Q: What are the starting sequences, and how does the binder sit?

A: The target is PfeR, a two-component system response regulator from Cellvibrionaceae: METWANRPSEIRVLWVGQTSTLQARVHATLRARGWSLVVCRAGREALDCVLNTEADLLLLDVDASALDPWGLLAELRQWQATPVIALADEPALCIDAFRRGADDFVAKSADLLELQLRAEALLRRKRPPMPADPGRERLVVGPLSLSREDASVRYDDRPLRVTAIQFKLLWCLAEHHNTLLKKSELHRWVLNKSYCRDDRSIDMHLSRVRRKLIATGMPPDALQTVRGQGYRLSLLSHKAPIRANG

The starting design is a 68-residue minibinder: SSEEFRREAERALRDFKRQVRANPGDSERIQRAFVRRVKRLYRKHGSSDENVDIALKVGKEALEFLQQ

Modelled complex:
């Protein structure tokens, strides 16, 4: 088994899944680009790899990780915050991959050039995946509580009225608590496919949400504007830990 | 040894929980520091199935702590 522990300047790719003719072709293609690839089976072998080394990219074969590919992804993410491309043949797994935090999805039938181009694009981008857990119905961050079932928002158990857009923005910020989200990311995720030339729509909605939250007791500096970059929600609270009710 | 790794990894987990309780808004930075610390300990004590299981346990507990 090859290891890349002593090759720090080389692009290092971790393949999680079974060996296969596809895996061998991917390995040859990446090696031709000067990238290294380490192959690990799901479970302990993959965890040993991420505990020992840093990868620049993970390729997760969700079909080969049949027992629980999404639990495995969540586990690997604890040990490495690297871009993940999910590989699968089933279209339904594509939606789940995005919802479970994969950065991209490539069908196993796709041209290897497509895989390489998507990998290169991810390596140029150093951002967390936009939805962390899209299947979650409730989110609690300190005194802030959000429910997707009825689009409700509560702060210290006091309800707030928000619009659908304001709820989605707050959910994104709360789900990525203490992480800067760029305005372009918020536009893409919340306003859907809108490539808005009017940057003020996000600013206006968040200003209104911030004002409502401050009125209900949120510290004024908890919803931060980072000029020229984006927004971050940081609830500095000694009251309650972060909770997720599923 | 695996006993030494277990002791140090569990100490890292306790320190992680204490730090998150003290500064919940800084939990991402604290989590990254915890991950780096456990990885260093894992490399120091060497690969083994027992050490993978120890790392899995402390990692799972850290994740559950953040999600509560």
């Amino acid at each position: 088994m090859e290891t890349w522990a002593n090759r720090p300047s080389e692009i290092r790719v971790l393949w999680v899944g079974q060996t296969s003719t596809l895996q061998a072709r991917v390995h040859a293609t990446l090696r031709a680009r000067g990238w290294s690839l380490v192959v690990c089976r799901a479970g302990r072998e993959a965890l040993d790899c991420v505990l020992n080394t840093e990868a620049d990219l993970l390729l997760l074969d969700v079909d080969a990780s049949a027992l629980d590919p999404w639990g495995l992804l969540a586990e690997l993410r604890q040990w490495q915050a690297t871009p993940v491309i999910a590989l699968a043949d089933e279209p339904a797994l594509c939606i789940d991959a995005f919802r479970r935090g994969a950065d991209d999805f490539v069908a196993k039938s796709a041209d290897l050039l497509e895989l390489q181009l998507r990998a290169e694009a991810l390596l140029r981008r150093k951002r967390p995946p936009m939805p962390a857990d899209p299947g979650r119905e409730r989110l609690v961050v300190g005194p802030l509580s959000l429910s997707r079932e009825d689009a409700s928002v509560r702060y210290d158990d006091r309800p707030l009225r928000v619009t659908a857009i304001q709820f989605k923005l707050l959910w994104c910020l709360a789900e990525h608590h203490n992480t800067l989200l760029k305005k372009s990311e918020l536009h893409r995720w919340v306003l859907n496919k809108s490539y808005c030339r009017d940057d003020r729509s996000i600013d206006m909605h968040l200003s209104r949400v911030r004002r409502k939250l401050i009125a209900t007791g949120m510290p004024p500096d908890a919803l931060q504007t980072v000029r020229g970059q984006g927004y971050r929600l940081s609830l500095l609270s000694h009251k309650a830990p972060i909770r997720a009710n599923g | 040894s695996s006993e030494e790794f277990r002791r140090e990894a569990e100490r890292a987990l306790r320190d992680f929980k204490r730090q998150v309780r003290a500064n919940p808004g800084d939990s991402e930075r604290i989590q990254r520091a915890f991950v780096r610390r456990v990885k260093r300990l894992y490399r120091k004590h060497g690969s083994s199935d027992e050490n993978v299981d120890i790392a899995l346990k402390v990692g799972k507990e850290a994740l559950e702590f953040l999600q509560q």

Its second and third helices lie across two target helices, one bearing Arg44, Leu47, Asp48, Leu51 and Asn52, the other Glu75, Gln78 and Trp79. All structures and outcomes here are computed predictions, not laboratory measurements. Each step makes one substitution in the parent sequence, the best binder so far.

Q: The binder's Lys39 packs against the target's Leu51 and Trp79, forms a salt bridge with Glu54 and hydrogen-bonds to the Trp79 backbone. Could arginine in place of Lys39 boost affinity?

A: No, it is predicted to reduce binding. Arginine keeps the links to Glu54 and Trp79 and reaches the target's Val50 backbone, but leaves Leu51. The pose shifts, and the binder's Leu56 loses the target's Glu75. The broader tip may fit less neatly.

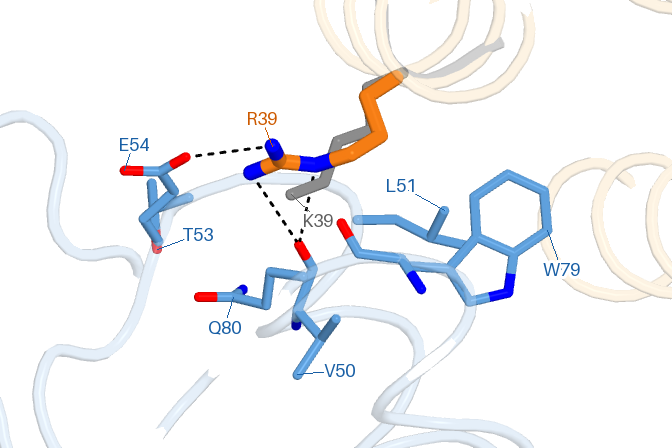
Arginine in place of Lys39 near the target's Leu51, Glu54 and Trp79, with the old side chain gray, the new one orange and target residues blue. Dashes in these pictures mark polar contacts in a single prediction; the text goes by what most predictions agree on, which may be fewer bonds.

Q: Ala55, in the binder's third helix, rests on the target's Leu51 and Trp79. Is valine in place of Ala55 likely to make the binder stickier?

A: Yes, it is predicted to be stickier. Valine touches the same residues and probably fills the hydrophobic space between them better, although the pose shifts and the binder's Val52 loses the target's Asp48. Val55 joins the parent sequence.

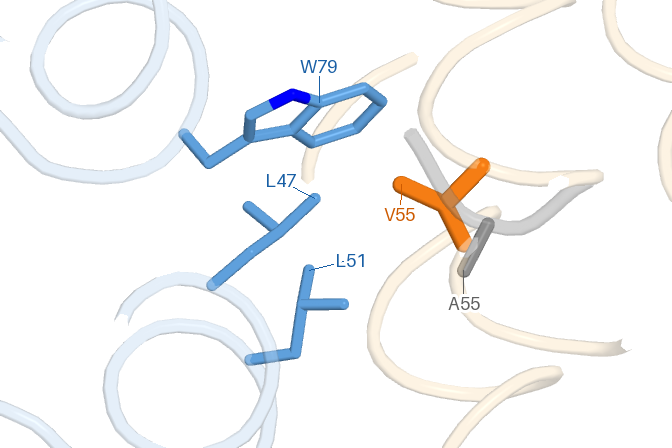
Valine in place of Ala55, beside the target's Leu47, Leu51 and Trp79.

Q: A turn further along, the backbone of Gly59 hydrogen-bonds to the target's Gln78. Up, down or flat: binding with asparagine in place of Gly59?

A: Sharply down, in the prediction. Asparagine bonds to Gln78 and meets the target's Trp79, but the binder moves and its Leu56 parts from the target's Glu75. A side chain here may hinder the helix's close approach.

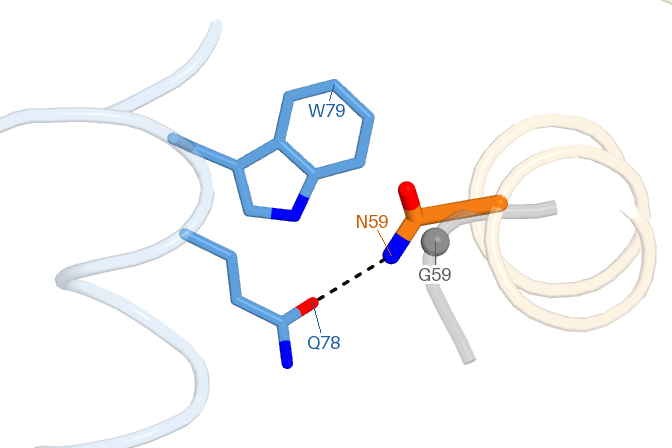
Asparagine in place of Gly59, by the target's Gln78 and Trp79.

Q: Lys39 spans the target's Leu51, Trp79 and Glu54. Would the variant with asparagine in place of Lys39 bind less well than the parent sequence?

A: Yes, it is expected to bind far less well, and no reliable binding arrangement emerges. Short and neutral, asparagine presumably replaces neither the packing nor the salt bridge.

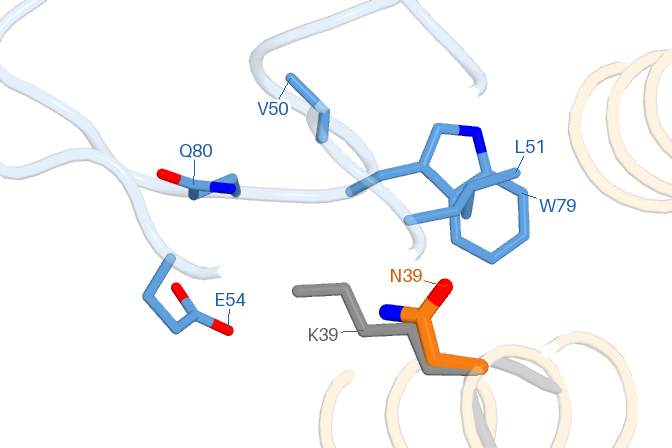
Asparagine in place of Lys39, overlaid on the parent pose near the target's Leu51, Glu54 and Trp79.

Q: The binder's Val55 now sits against the target's Leu51 and Trp79. With leucine in place of Val55, is binding tightened or loosened?

A: Greatly loosened, by the look of the prediction, which cannot place the binder with confidence. The space seems to suit something larger than alanine but more compact than leucine.

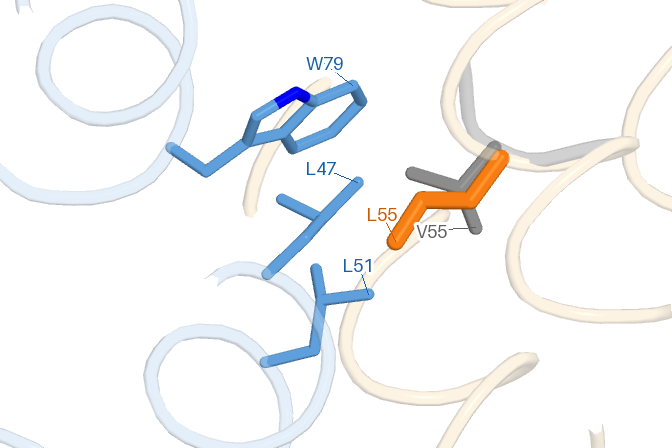
Leucine in place of Val55, overlaid on the parent pose with the target's Leu47, Leu51 and Trp79.

Q: Lys60, in the third helix, only grazes the target's Gln78. Does threonine in place of Lys60 improve the fit?

A: No, predicted binding is essentially unchanged. Threonine is just as distant a neighbour, so this position probably contributes little. The parent sequence keeps lysine.

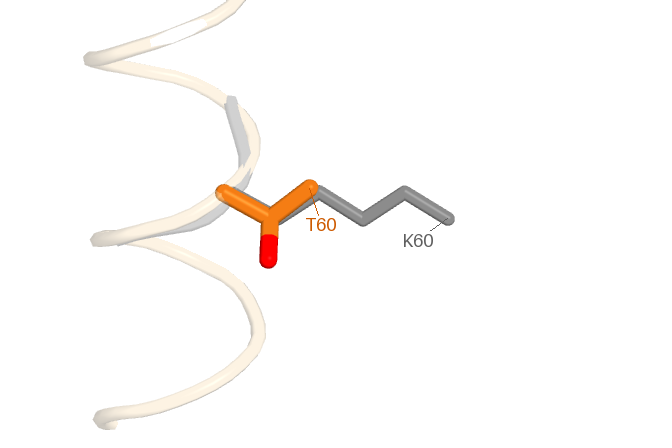
Threonine in place of Lys60, with the old binder overlaid on the new pose and no target residue near enough to draw.

Q: The binder's Leu56 lies against the target's Leu47 and Glu75. Could histidine in place of Leu56 boost affinity?

A: No, it is expected to stay about level. Histidine packs against and hydrogen-bonds to Glu75 but gives up Leu47, while a shift in pose returns the binder's Val52 to the target's Asp48. Gains and losses may cancel, and leucine stays.

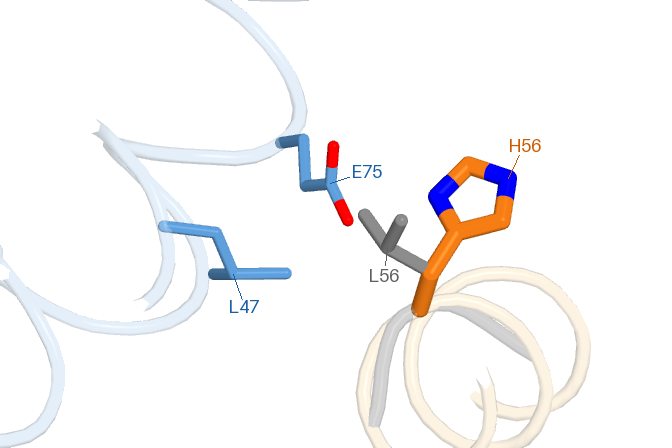
Histidine in place of Leu56, shown in the new pose with the target's Leu47 and Glu75.

Q: Gly59 meets the target's Gln78 through its backbone. Is serine in place of Gly59 likely to make the binder stickier?

A: No, it is predicted to be much less sticky. Serine bonds to Gln78 and touches the target's Trp79, but the binder's Leu63 loses its packing on Gln78. Even a small side chain appears to crowd this spot.

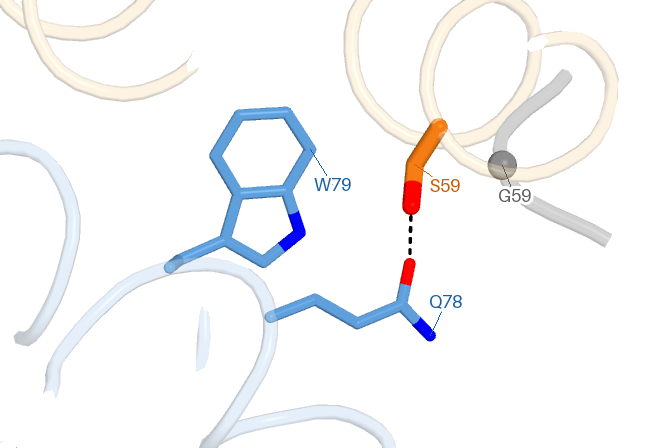
Serine in place of Gly59, next to the target's Gln78 and Trp79.

Q: In the starting design, Tyr42 of the second helix hydrogen-bonds to the target's Asp48 and leans on Leu51 and Asn52. Up, down or flat with tryptophan in place of Tyr42?

A: Predicted binding is far down, with the binder's position left uncertain. Tryptophan lacks the hydroxyl that suits Asp48, and its larger ring system may not fit.

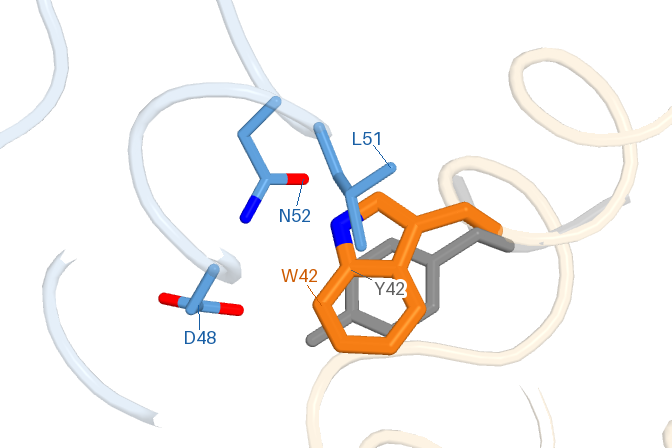
Tryptophan in place of Tyr42, overlaid on the parent pose by the target's Asp48, Leu51 and Asn52.

Q: Would valine in place of Tyr42, at that same contact with the target's Asp48 and Leu51, bind less well than the parent sequence?

A: Yes, far less well in the prediction, again without a trustworthy pose. Valine has little reach and no hydrogen-bonding group, which suggests that tyrosine's ring and hydroxyl work together.

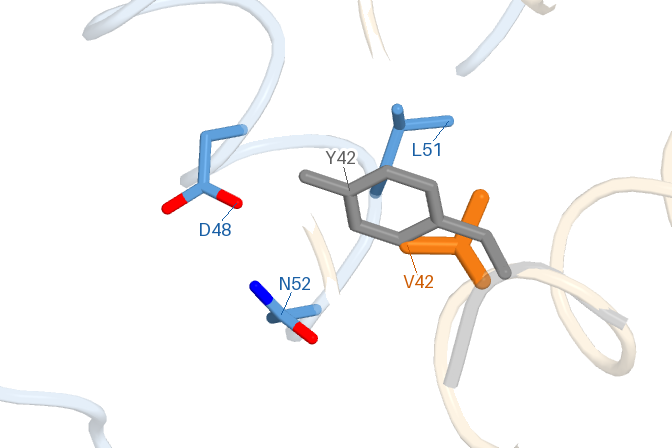
Valine in place of Tyr42, overlaid on the parent pose by the target's Asp48, Leu51 and Asn52.

Q: Lys39 reaches past the target's Leu51 and Trp79 to pair with Glu54. With threonine in place of Lys39, is binding tightened or loosened?

A: Much loosened, as modelled, and no dependable complex forms. Threonine is uncharged and probably too short to bridge these residues.

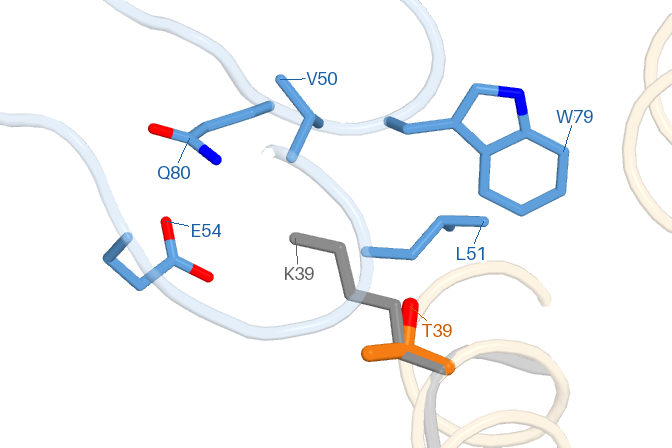
Threonine in place of Lys39, overlaid on the parent pose near the target's Leu51, Glu54 and Trp79.

Q: Gly25, in a binder loop, has no consistent contact with the target. Does tryptophan in place of Gly25 improve the fit?

A: No, computed binding is about the same. Tryptophan just brushes the target's Ala164, and the pose shifts so that the binder's Tyr42 also packs against the target's Asp48. The loop seems too peripheral to matter, and glycine is retained.

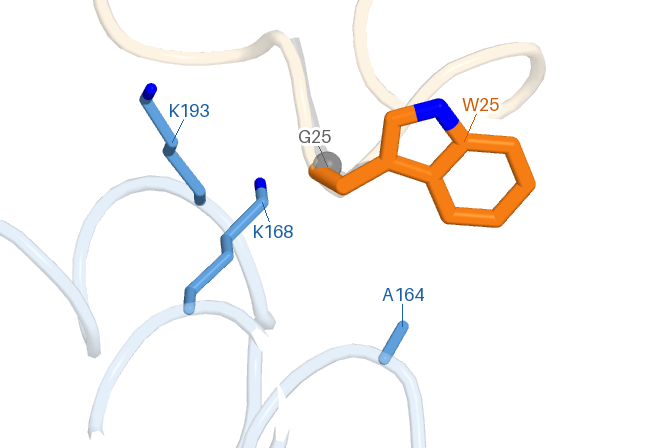
Tryptophan in place of Gly25, shown in the new pose with the target's Ala164, Lys168 and Lys193.

Q: Could histidine in place of Lys39, the partner of the target's Glu54, Leu51 and Trp79, boost affinity?

A: No, predicted binding falls steeply, and the binder finds no convincing position. Histidine is shorter and mostly neutral at physiological pH, so it is likely a poor partner for Glu54.

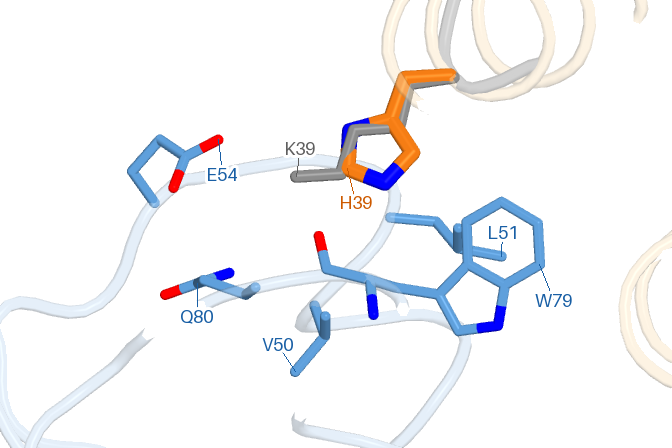
Histidine in place of Lys39, overlaid on the parent pose near the target's Leu51, Glu54 and Trp79.

Q: Is tyrosine in place of Lys39, among those same target residues, likely to make the binder stickier?

A: No, it is expected to be far less sticky, and its placement is unresolved. Tyrosine has length but is rigid and uncharged. Taken together, the variants suggest that this site needs a slender, flexible chain with a positive tip.

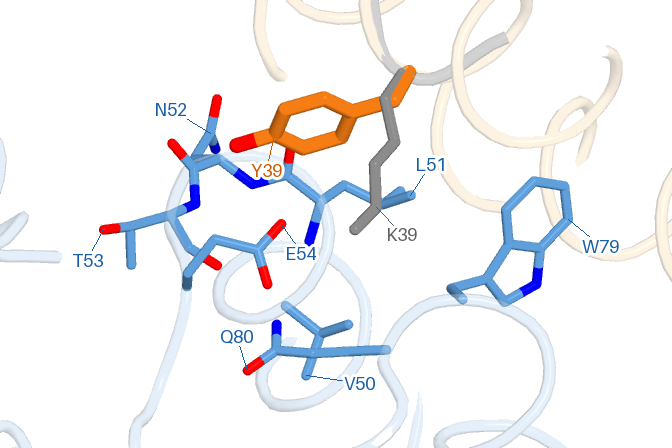
Tyrosine in place of Lys39, overlaid on the parent pose near the target's Leu51, Glu54 and Trp79.

Q: Leu56 touches the target's Leu47 and Glu75. Up, down or flat with arginine in place of Leu56?

A: Up, according to the prediction. In a shifted pose, arginine keeps both packing contacts and adds a salt bridge to Glu75. That pairing apparently outweighs its closeness to the target's Arg44, which is also positive. Arg56 joins Val55 in the parent sequence.

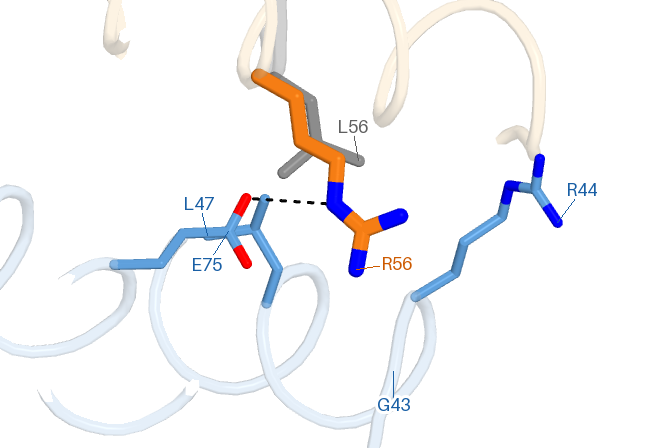
Arginine in place of Leu56, among the target's Arg44, Leu47 and Glu75.

Q: The binder's Arg56 now packs on the target's Leu47 and pairs with Glu75. Would asparagine in place of Arg56 bind less well?

A: Yes, it is predicted to bind less well. Asparagine hardly reaches either residue, so lost packing and a lost salt bridge are the likely causes. Arginine stays.

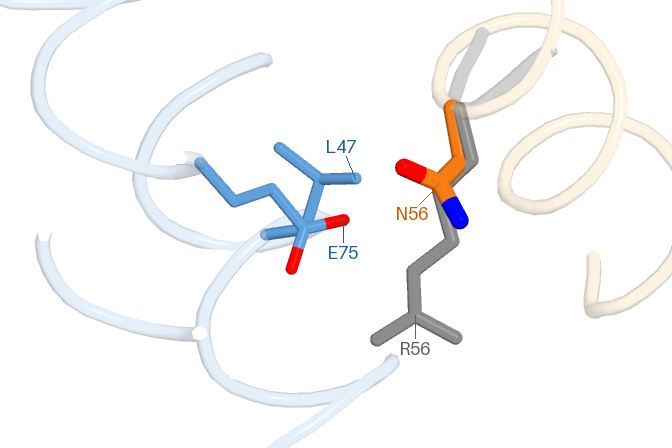
Asparagine in place of Arg56, shown in the new pose with the target's Leu47 and Glu75.

Q: Gln31, in the second helix, makes only glancing contact with the target's Gln78. With histidine in place of Gln31, is binding tightened or loosened?

A: Seemingly neither, in the prediction. Histidine packs against Gln78 and hydrogen-bonds to it, but these contacts do not explain the level result. The parent sequence keeps glutamine.

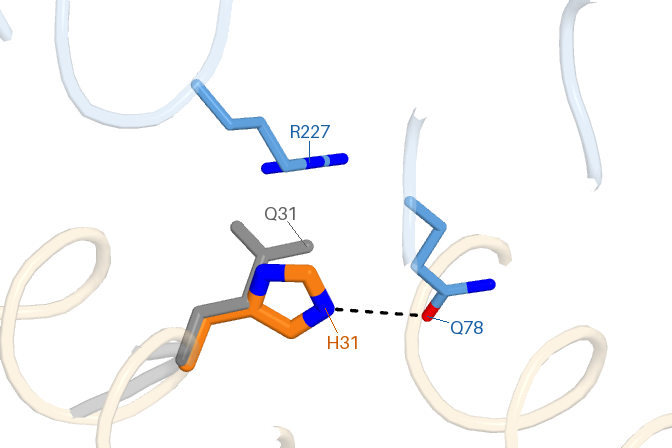
Histidine in place of Gln31, shown in the new pose with the target's Gln78 and Arg227.

Q: Which design comes out best overall?

A: The one with valine in place of Ala55 and arginine in place of Leu56. It has a confidently modelled interface and is predicted to bind far better than the starting design.

Its sequence is: SSEEFRREAERALRDFKRQVRANPGDSERIQRAFVRRVKRLYRKHGSSDENVDIVRKVGKEALEFLQQ

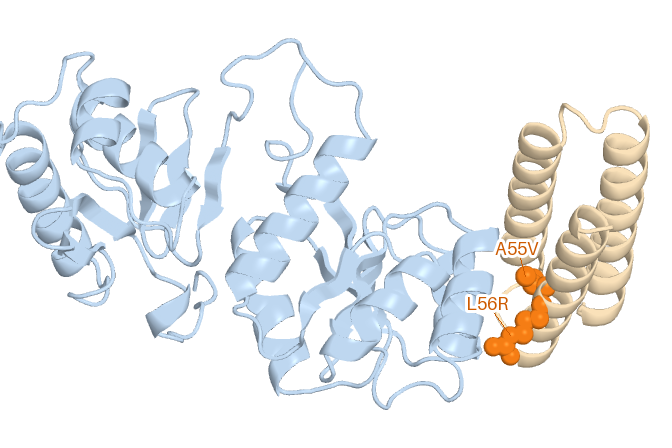
The final complex, with the target pale blue, the binder pale orange and the substituted side chains as orange spheres.

Q: What does this target want from a binder?

A: The predictions favor compact hydrophobic packing on the target's Leu51 and Trp79, ringed by polar partners. On the binder, that means valine at 55, lysine at 39 to pair with the target's Glu54, tyrosine at 42 to bond with its Asp48, and arginine at 56 to cover its Leu47 and reach Glu75. Glycine at 59 appears to let the helix lie close to the target's Gln78.

Other binder residues support the modelled interface but were not varied. Val35 and Val38 pack on the target's Trp79, Val52 on Leu47 and Leu63 on Gln78. The binder's Arg43 and Asp53 pair with the target's Glu54 and Arg44, respectively.

The substitutions at binder positions 25, 31 and 60 make little predicted difference. The predictions argue against replacing Lys39, even with arginine, or Tyr42, and against leucine at 55, a short neutral residue at 56 or a side chain at 59.